# Nanobody mutations at the surface of a phosphoribosylglycinamide synthetase domain

The surface covered by the starting nanobody (VHH) comprised one face of a helix, hydrophobic side chains from nearby strands, and the surrounding loops. It belonged to a phosphoribosylglycinamide synthetase N-terminal domain-containing protein from Bacteroidota. All structures and changes in binding described here were computed, and none was measured. Residues are numbered sequentially along each chain, without an antibody numbering scheme.

Target sequence: MKVLLLGSGGREYTFCHQLAKSAQQPQLFIAPGNAGTAAFGTNLAVSPTDFEGLKQAAITHQIELVIVGPEVPLVEGVVDFLRMIKRYLIFCDRPFQTRGRT

Starting nanobody: EVQLVESGGGLVQPGGSLRLSCAASGFTFRTYTMAWFRQAPGKEREGVSGILPIVGLAYYADSVKGRFTISSDNAKNTVYLQMNSLRPEDTAVYYCARGYPGRFDSPDEGGYDYWGKGTLVTVSS

The two are predicted to dock like this:
């Protein structure tokens, strides 16, 4: 399964680390990602707010599942745009609030 | 018809362990977010852990990280919650829930359309 993860933060790195151990063995693409995510998949030079760029990347890499990170701006907009294409499962990650240091 | 049936609750001493099961039927299990919520007496229901079985991605509330492990058996349409190092504050009714399509890691119970009847976990010395 080919998965596109939107975001560039530490949460996205944690997702990559977890997904790399998954029995489902997904192939990972990250837009835009960071230095840490490059160890687990392919970082794409596409901003999460560049909807046409995301569409083209999803077509090019035959993406089947999009996971939208918790800090992606305009989450509702990108979800609505990608759902109009009707080619992908789209999941929004909203982790439980962390108290204290973060 | 969609059914979610929890089991595995009980009375356990602090520091003990329990494993909860949620048997799901009536839908294509692996494409939905599945989650555990809990409600202690006099408190609002809160999210505990969730899983997206299609890729095996899991999340945890901060209060249970490192102690609880969520997993799924996609062949059996079953979600498990392994609860270790249990504390009295973990005492609650635990509910299994199915998320709406396109929702993962929602702490808000409004993101879930089907709920089990719950299973009681009591942690007491």
């Amino acid at each position: 399964m080919k998965v596109l993860l939107l975001g560039s933060g530490g949460r996205e790195y944690t997702f990559c680390h977890q997904l790399a151990k998954s029995a489902q063995q997904p192939q990972l693409f990250i837009a835009p990602g960071n230095a840490g995510t490059a160890a687990f998949g392919t970082n794409l030079a596409v901003s999460p707010t560049d909807f046409e760029g995301l569409k083209q990347a999803a077509i090019t890499h035959q993406i089947e599942l999009v996971i939208v990170g918790p800090e992606v701006p305009l989450v509702e907009g990108v979800v609505d745009f990608l759902r109009m294409i009707k080619r992908y499962l789209i999941f929004c990650d909203r982790p439980f609030q962390t108290r204290g240091r973060t | 018809e969609v059914q979610l049936v929890e089991s595995g609750g009980g009375l356990v001493q602090p520091g003990g362990s329990l494993r909860l099961s949620c048997a799901a039927s009536g839908f294509t299990f692996r494409t939905y977010t599945m989650a555990w919520f809990r409600q202690a007496p006099g408190k609002e229901r809160e999210g505990v852990s969730g899983i997206l079985p299609i890729v095996g991605l899991a999340y945890y509330a901060d209060s249970v990280k490192g102690r609880f492990t969520i997993s799924s058996d996609n062949a059996k349409n079953t979600v498990y919650l392994q609860m270790n190092s249990l504390r009295p504050e973990d005492t609650a009714v635990y509910y299994c829930a199915r998320g709406y399509p396109g929702r993962f890691d929602s702490p808000d119970e409004g993101g879930y359309d089907y709920w089990g009847k719950g299973t009681l976990v009591t942690v007491s010395s």

In the binder's CDR2, L52 rested on target F91, I54 on M1, V55 on L19 and L65, and L57 on F15, Q18, L19 and I67. Binder V55 and A58 made backbone hydrogen bonds to target S22 and Q18, respectively. In CDR3, F104 met target F91 and D93, while D105 lay against the similarly charged D93. Binder A61 and P107 contacted target F96.

Each candidate was built from the best design so far, called the reference, and compared with it. All mutations were in the binder.

## 1. V55M+S106P

Predicted binding was weaker with V55M+S106P. Binder V55 had fitted against target L19 and L65, whereas S106 in CDR3 had no stable partner. The candidate could not be placed reliably, so its contacts were unknown. The longer methionine may have crowded the leucines, or proline may have restricted CDR3. The starting design remained the reference.

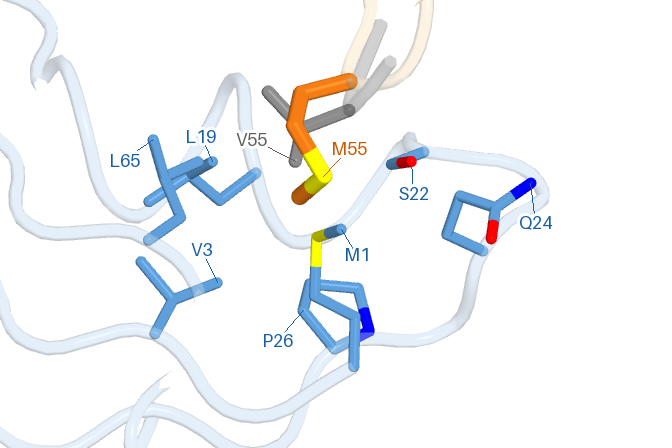
V55M near target L19, S22 and L65, with the old side chain in gray, the new one in orange and target residues in blue. These views use one predicted model apiece and draw its polar contacts as dashes; the text goes by what most predictions agree on, which may be fewer bonds.

## 2. M34L+R103Y

M34L+R103Y gave a predicted gain and became the reference. In CDR3, R103 had only grazed target I90 and F91, but tyrosine packed against F91. An aromatic ring plausibly suited this hydrophobic strand better than a charged group did. Binder position 34 in CDR1 had no lasting contact before or after, although an indirect contribution could not be excluded.

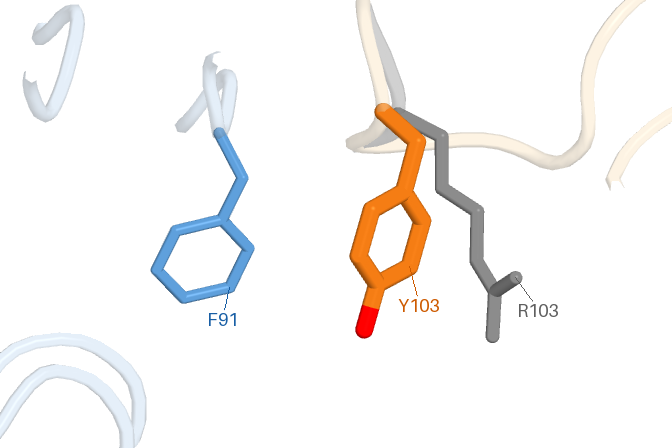
R103Y beside target F91.

## 3. P101K+P107F

Computed binding went up with P101K+P107F, and both CDR3 mutations were carried forward. Lysine lightly touched target R83, L89 and F96, where P101 had made no regular contact. Phenylalanine gave up the marginal contact of P107 with target P95 and found no stable replacement.

The binder also shifted, bringing Y103 against target R94, F104 against I67 and S106 against D93, while V55 left target L65. Replacing two prolines may have let the loop settle more favorably, with the benefit arising at neighboring residues.

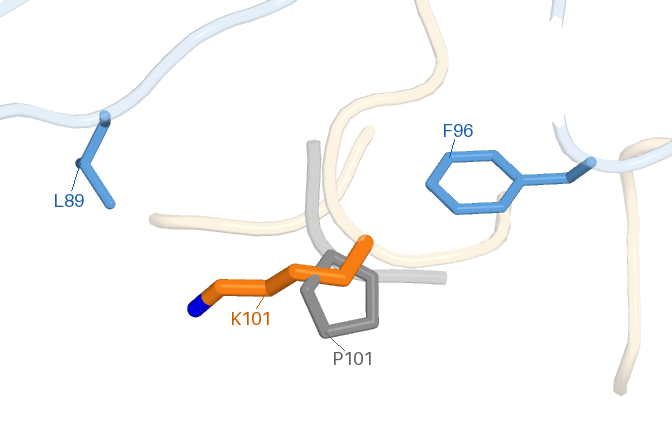
P101K with target L89 and F96.

## 4. L52I+V55D

L52I+V55D produced a large predicted loss and was discarded. Binder L52 had contacted target F91, and V55 had lain against L19 with a backbone hydrogen bond to S22. No dependable pose emerged. Burying aspartate beside a leucine would be costly, which offered a likely explanation, but isoleucine's different branching may also have fitted F91 poorly.

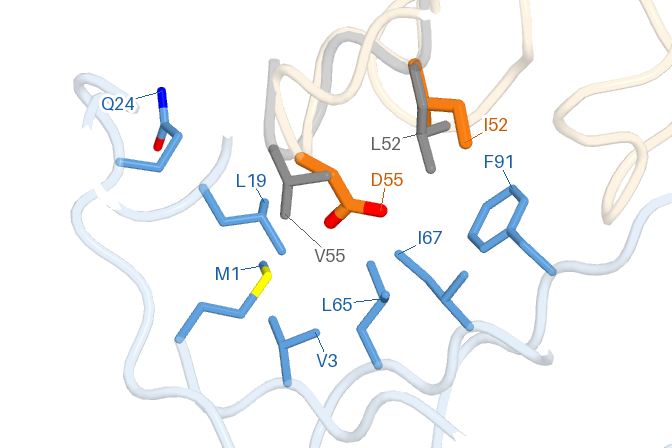
V55D and L52I laid onto the earlier design's pose, with target L19, L65, I67 and F91.

## 5. G102S+G111T

The G102S+G111T candidate was expected to be a weaker binder and was not kept. Serine preserved the main-chain hydrogen bond between binder G102 and target C92, and added a hydrogen bond to the I90 backbone and packing on F91. Binder position 111 had no consistent contact in either form.

The pose moved, however: binder V55 regained target L65, but Y103 and S106 both lost D93. The local additions may not have repaid the disturbance elsewhere in CDR3.

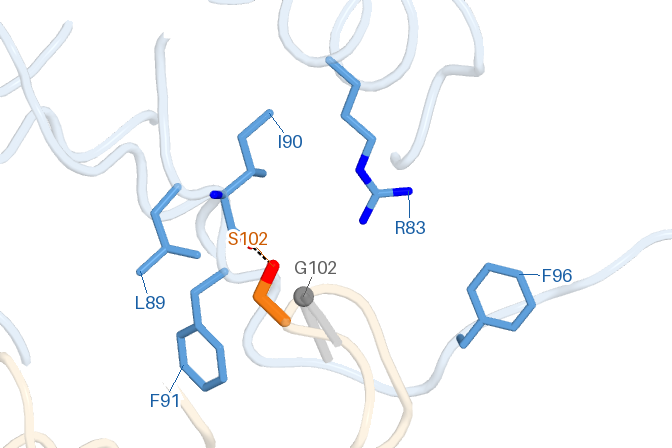
G102S near target L89, I90 and F91.

## 6. G56Y+G99A+S106G

Predicted binding was much stronger with G56Y+G99A+S106G, which became the reference. In CDR2, G56 had merely brushed target Q18, whereas tyrosine lay against Q24. Binder position 99 had no stable contact before or after, and glycine at 106 gave up the packing of serine on target D93.

Elsewhere, binder I54 gained a backbone hydrogen bond to target Q24 as V55 lost its bond to S22. Binder Y100 and D108 also gained packing on target T98 and P95, respectively. The new ring may have secured CDR2 while the other mutations reshaped CDR3, but their contributions were not separated.

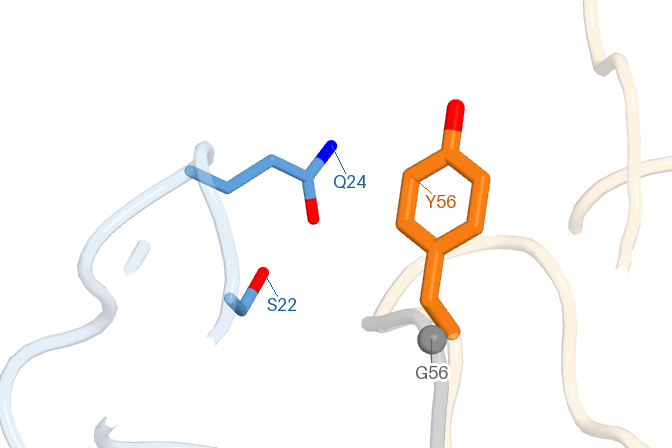
G56Y beside target S22 and Q24.

## 7. I54F+L57P+F104Y

Computed binding fell sharply with I54F+L57P+F104Y, leaving the reference unchanged. Binder I54 had contacted target M1, L57 had covered F15, Q18 and L19, and F104 had sat among F15, I67 and F91. The new arrangement was uncertain. Proline could have distorted CDR2, the tyrosine hydroxyl could have entered a nonpolar site, or the ring at 54 could have been too bulky.

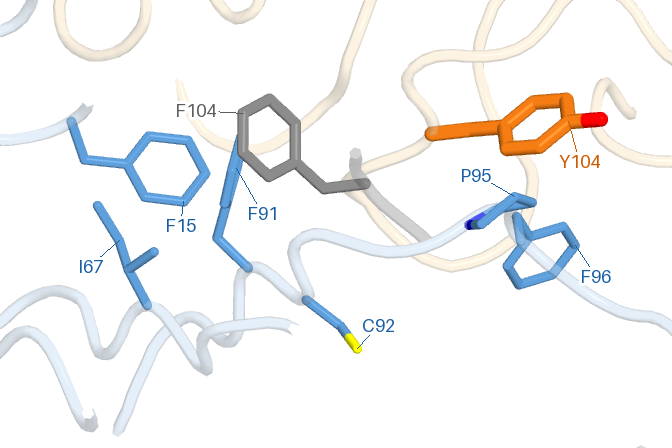
F104Y among target F15, I67, F91 and C92.

## 8. G102P+Y103I+G110F

G102P+Y103I+G110F was predicted to be very harmful and was dropped. Binder G102 had bonded to the backbone of target C92, Y103 had lain along D93, R94 and P95, and G110 had skimmed R99. The complex could not be modelled with confidence. Proline lacks an amide hydrogen and restricts backbone angles, so it may have disrupted the pairing with C92. Losing the ring at 103 was another possible cause.

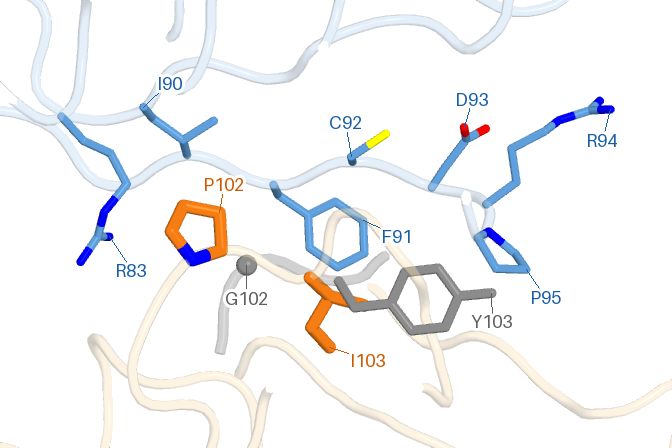
Y103I and G102P with target C92, D93, R94 and P95.

## 9. I54M+Y59W+G102I

A large predicted loss followed I54M+Y59W+G102I, and the reference stood. Binder I54 had engaged target M1 and Q24, Y59 had made glancing contact with R11, and G102 had paired with C92. No reliable new contacts were available. Isoleucine, branched next to the backbone, may have been hard to accommodate where the two main chains met, though the CDR2 mutations could have contributed.

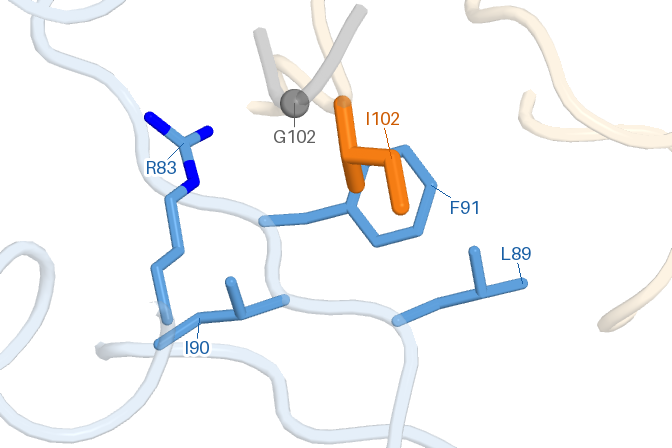
G102I superimposed on the earlier design's pose, with target R83, L89, I90 and F91.

## 10. L52N+Y56L+A58K

L52N+Y56L+A58K was expected to make a much weaker binder and was set aside. In the reference, binder L52 met target F91, Y56 met Q24, and A58 made a backbone hydrogen bond to Q18. The candidate's position was unresolved. A polar amide beside F91, removal of the ring beside Q24 and a long charged side chain near the helix were all plausible liabilities.

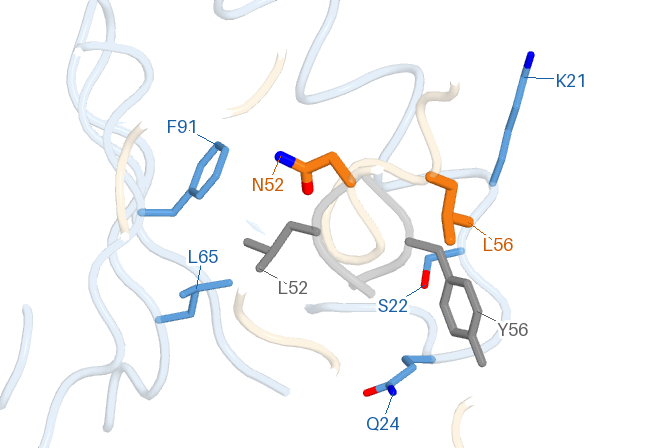
Y56L and L52N with target S22, Q24, L65 and F91.

## 11. Y100W+Y103F+G111N

With Y100W+Y103F+G111N, predicted binding was far weaker, and the reference was retained. Binder Y100 had rested on target T98 and R99, Y103 had spanned D93 to P95, and G111 had just reached P95. Although both aromatic positions stayed aromatic, no trustworthy pose was obtained. Ring size, the tyrosine hydroxyls or glycine's flexibility may have mattered, but the contacts did not show which.

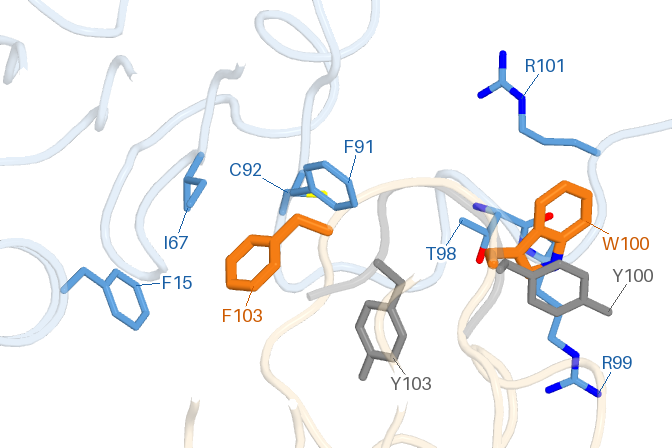
Y103F and Y100W laid onto the earlier design's pose, with target F91, C92, T98 and R99.

## 12. L57W+G102Q

L57W+G102Q sent computed binding steeply down and was not adopted. Binder L57 had fitted against target F15, Q18 and L19, while G102 had approached C92 backbone to backbone. Both replacements added considerable volume at close contacts. Crowding was therefore a reasonable inference, although the modelled complex was too uncertain to confirm it.

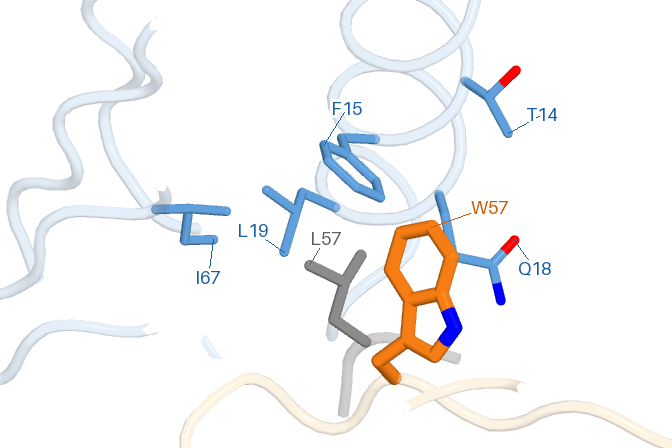
L57W with target F15, Q18, L19 and I67.

## 13. L52V+Y100T

The predicted loss from L52V+Y100T was large, and neither mutation was kept. Valine still packed against target F91, as leucine had. Threonine lost the tyrosine's contacts with target T98 and R99 and only brushed P95 and F96.

Binder F104 gained packing on target C92 but lost its backbone bond with D93, and I54 lost its bond to Q24. Binder V55 recovered its bond to target S22, and framework K65 was no longer near the like-charged target R11, apparently without compensating. The short side chain at 100 may have loosened CDR3, though a cost from valine remained possible.

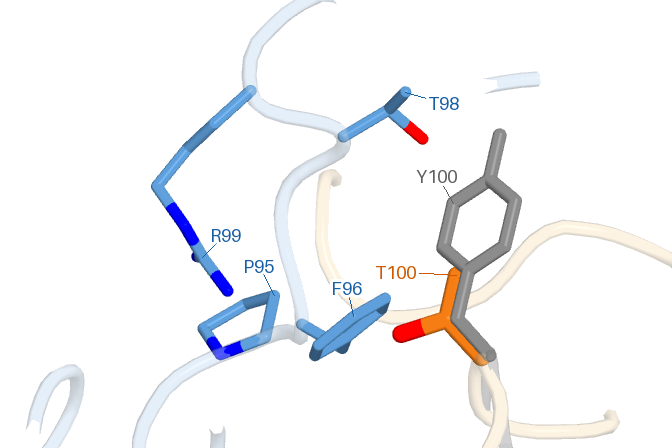
Y100T near target P95, F96, T98 and R99.

## 14. D105P+D108E

D105P+D108E was predicted to be strongly harmful and was rejected. In the reference, binder D105 formed a salt bridge with target R11 and contacted F15, while D108 lay against P95. The candidate had no well-defined placement. Proline removed the charge needed for the salt bridge and may also have bent the loop, whereas glutamate kept its charge but lengthened the side chain.

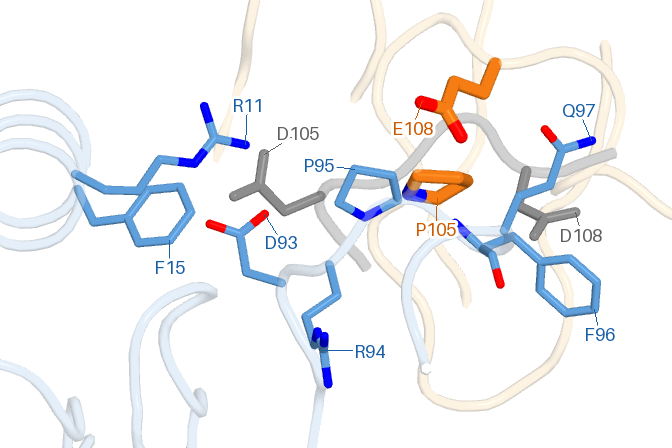
D105P and D108E with target R11, F15, D93 and P95.

## 15. Y100S+Y103I+F104D

Predicted binding was much weaker for Y100S+Y103I+F104D, so the reference stayed. Binder Y100 and Y103 had covered parts of the target stretch from D93 to R99, and F104 had occupied the patch formed by F15, I67 and F91. New contacts could not be assigned. Removing these rings probably stripped away much of the CDR3 packing, and aspartate was a poor chemical match for the hydrophobic patch.

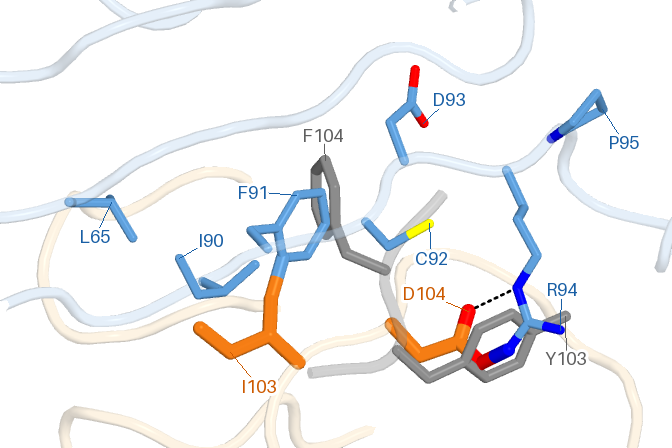
F104D and Y103I with target F91, D93, R94 and P95.

## 16. T33V+F104I+D105Y

Computed binding dropped greatly with T33V+F104I+D105Y, which was not carried forward. Isoleucine at 104 packed on target F91 and C92 and kept the C92 backbone bond, but lost F15, I67 and the backbone bond with D93. Tyrosine at 105 contacted target R11, F15, P70 and D93, at the expense of the salt bridge. Binder position 33 lost a faint contact with target F91.

Binder V55 and Y56 now engaged target S22, while I54 lost its bond to Q24, D108 left P95 and K65 was no longer close to R11. Broader packing at 105 apparently could not offset the combined losses.

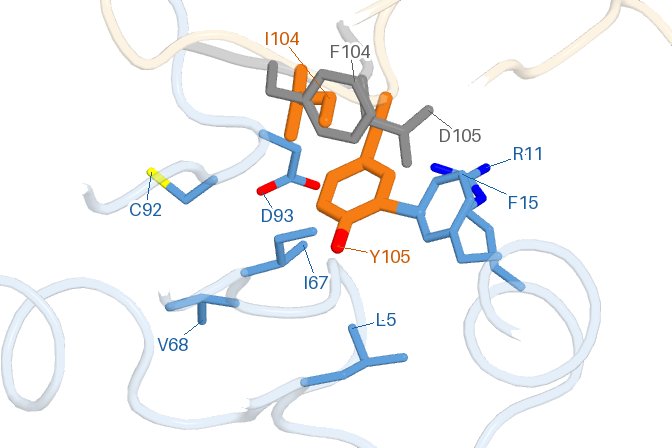
F104I and D105Y among target R11, F15, I67, C92 and D93.

## 17. A58G+Y100R+K101P

A58G+Y100R+K101P was expected to bind far more weakly and was discarded. Binder A58 had hydrogen-bonded to target Q18, Y100 had packed on T98 and R99, and K101 had lightly touched R83, L89 and T98. No credible pose was found. Arginine may have been repelled by target R99, and restoring proline at 101 may have undone a favorable loop shape.

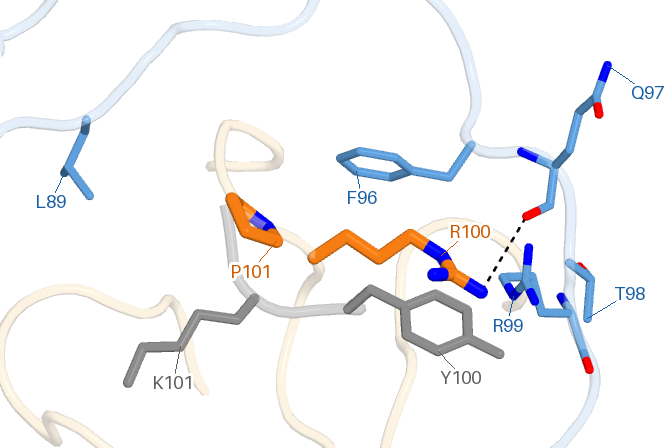
Y100R and K101P near target L89, T98 and R99.

## 18. K101Y+D105T

K101Y+D105T led to a large predicted loss and did not replace the reference. Binder K101 had made only peripheral contacts, whereas D105 had paired with target R11 and rested on F15. The candidate's binding geometry was uncertain. Neutral threonine could not preserve the salt bridge, a possible cause shared with the proline and tyrosine variants, although D105 was never mutated alone.

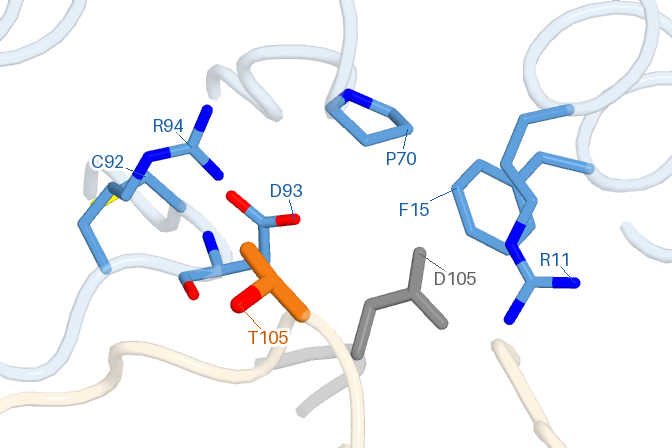
D105T placed on the earlier design's pose, with target R11, F15, P70 and D93.

## The final design and what the predictions favor

Candidate 6 was the best overall, carrying M34L+G56Y+G99A+P101K+R103Y+S106G+P107F. Its predicted binding was much stronger than that of the starting nanobody, and its interface was modelled with confidence.

Final sequence: EVQLVESGGGLVQPGGSLRLSCAASGFTFRTYTLAWFRQAPGKEREGVSGILPIVYLAYYADSVKGRFTISSDNAKNTVYLQMNSLRPEDTAVYYCARAYKGYFDGFDEGGYDYWGKGTLVTVSS

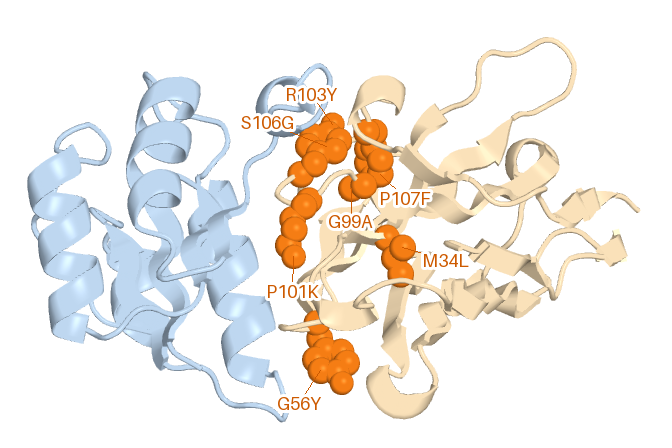
The whole final complex, with the target in pale blue, the binder in pale orange and side chains that differ from the start as orange spheres.

Because mutations were always combined, preferences at single positions remain inferences. In CDR2, the predictions favor moderately sized aliphatic side chains: L52 against target F91, I54 against M1, V55 against L19, and L57 against F15, Q18 and L19. They also favor tyrosine at 56 beside target Q24, with backbone hydrogen bonds from binder I54 and A58 to Q24 and Q18.

In CDR3, they favor glycine at 102 for pairing with the target C92 backbone, and phenylalanine at 104 to cover F15, I67 and F91 while its main chain bonds with C92 and D93. Tyrosines at binder positions 100 and 103 suit the target stretch from D93 to R99, and aspartate at 105 complements target R11, with binder D108 resting on P95.

The predictions argue against charged or polar groups at the hydrophobic contacts, extra bulk at binder positions 54, 55, 57 and 102, and proline at 57, 101, 102, 105 or 106. They also disfavor removing the charge at 105 or exchanging the rings at 100, 103 and 104, even for other aromatics.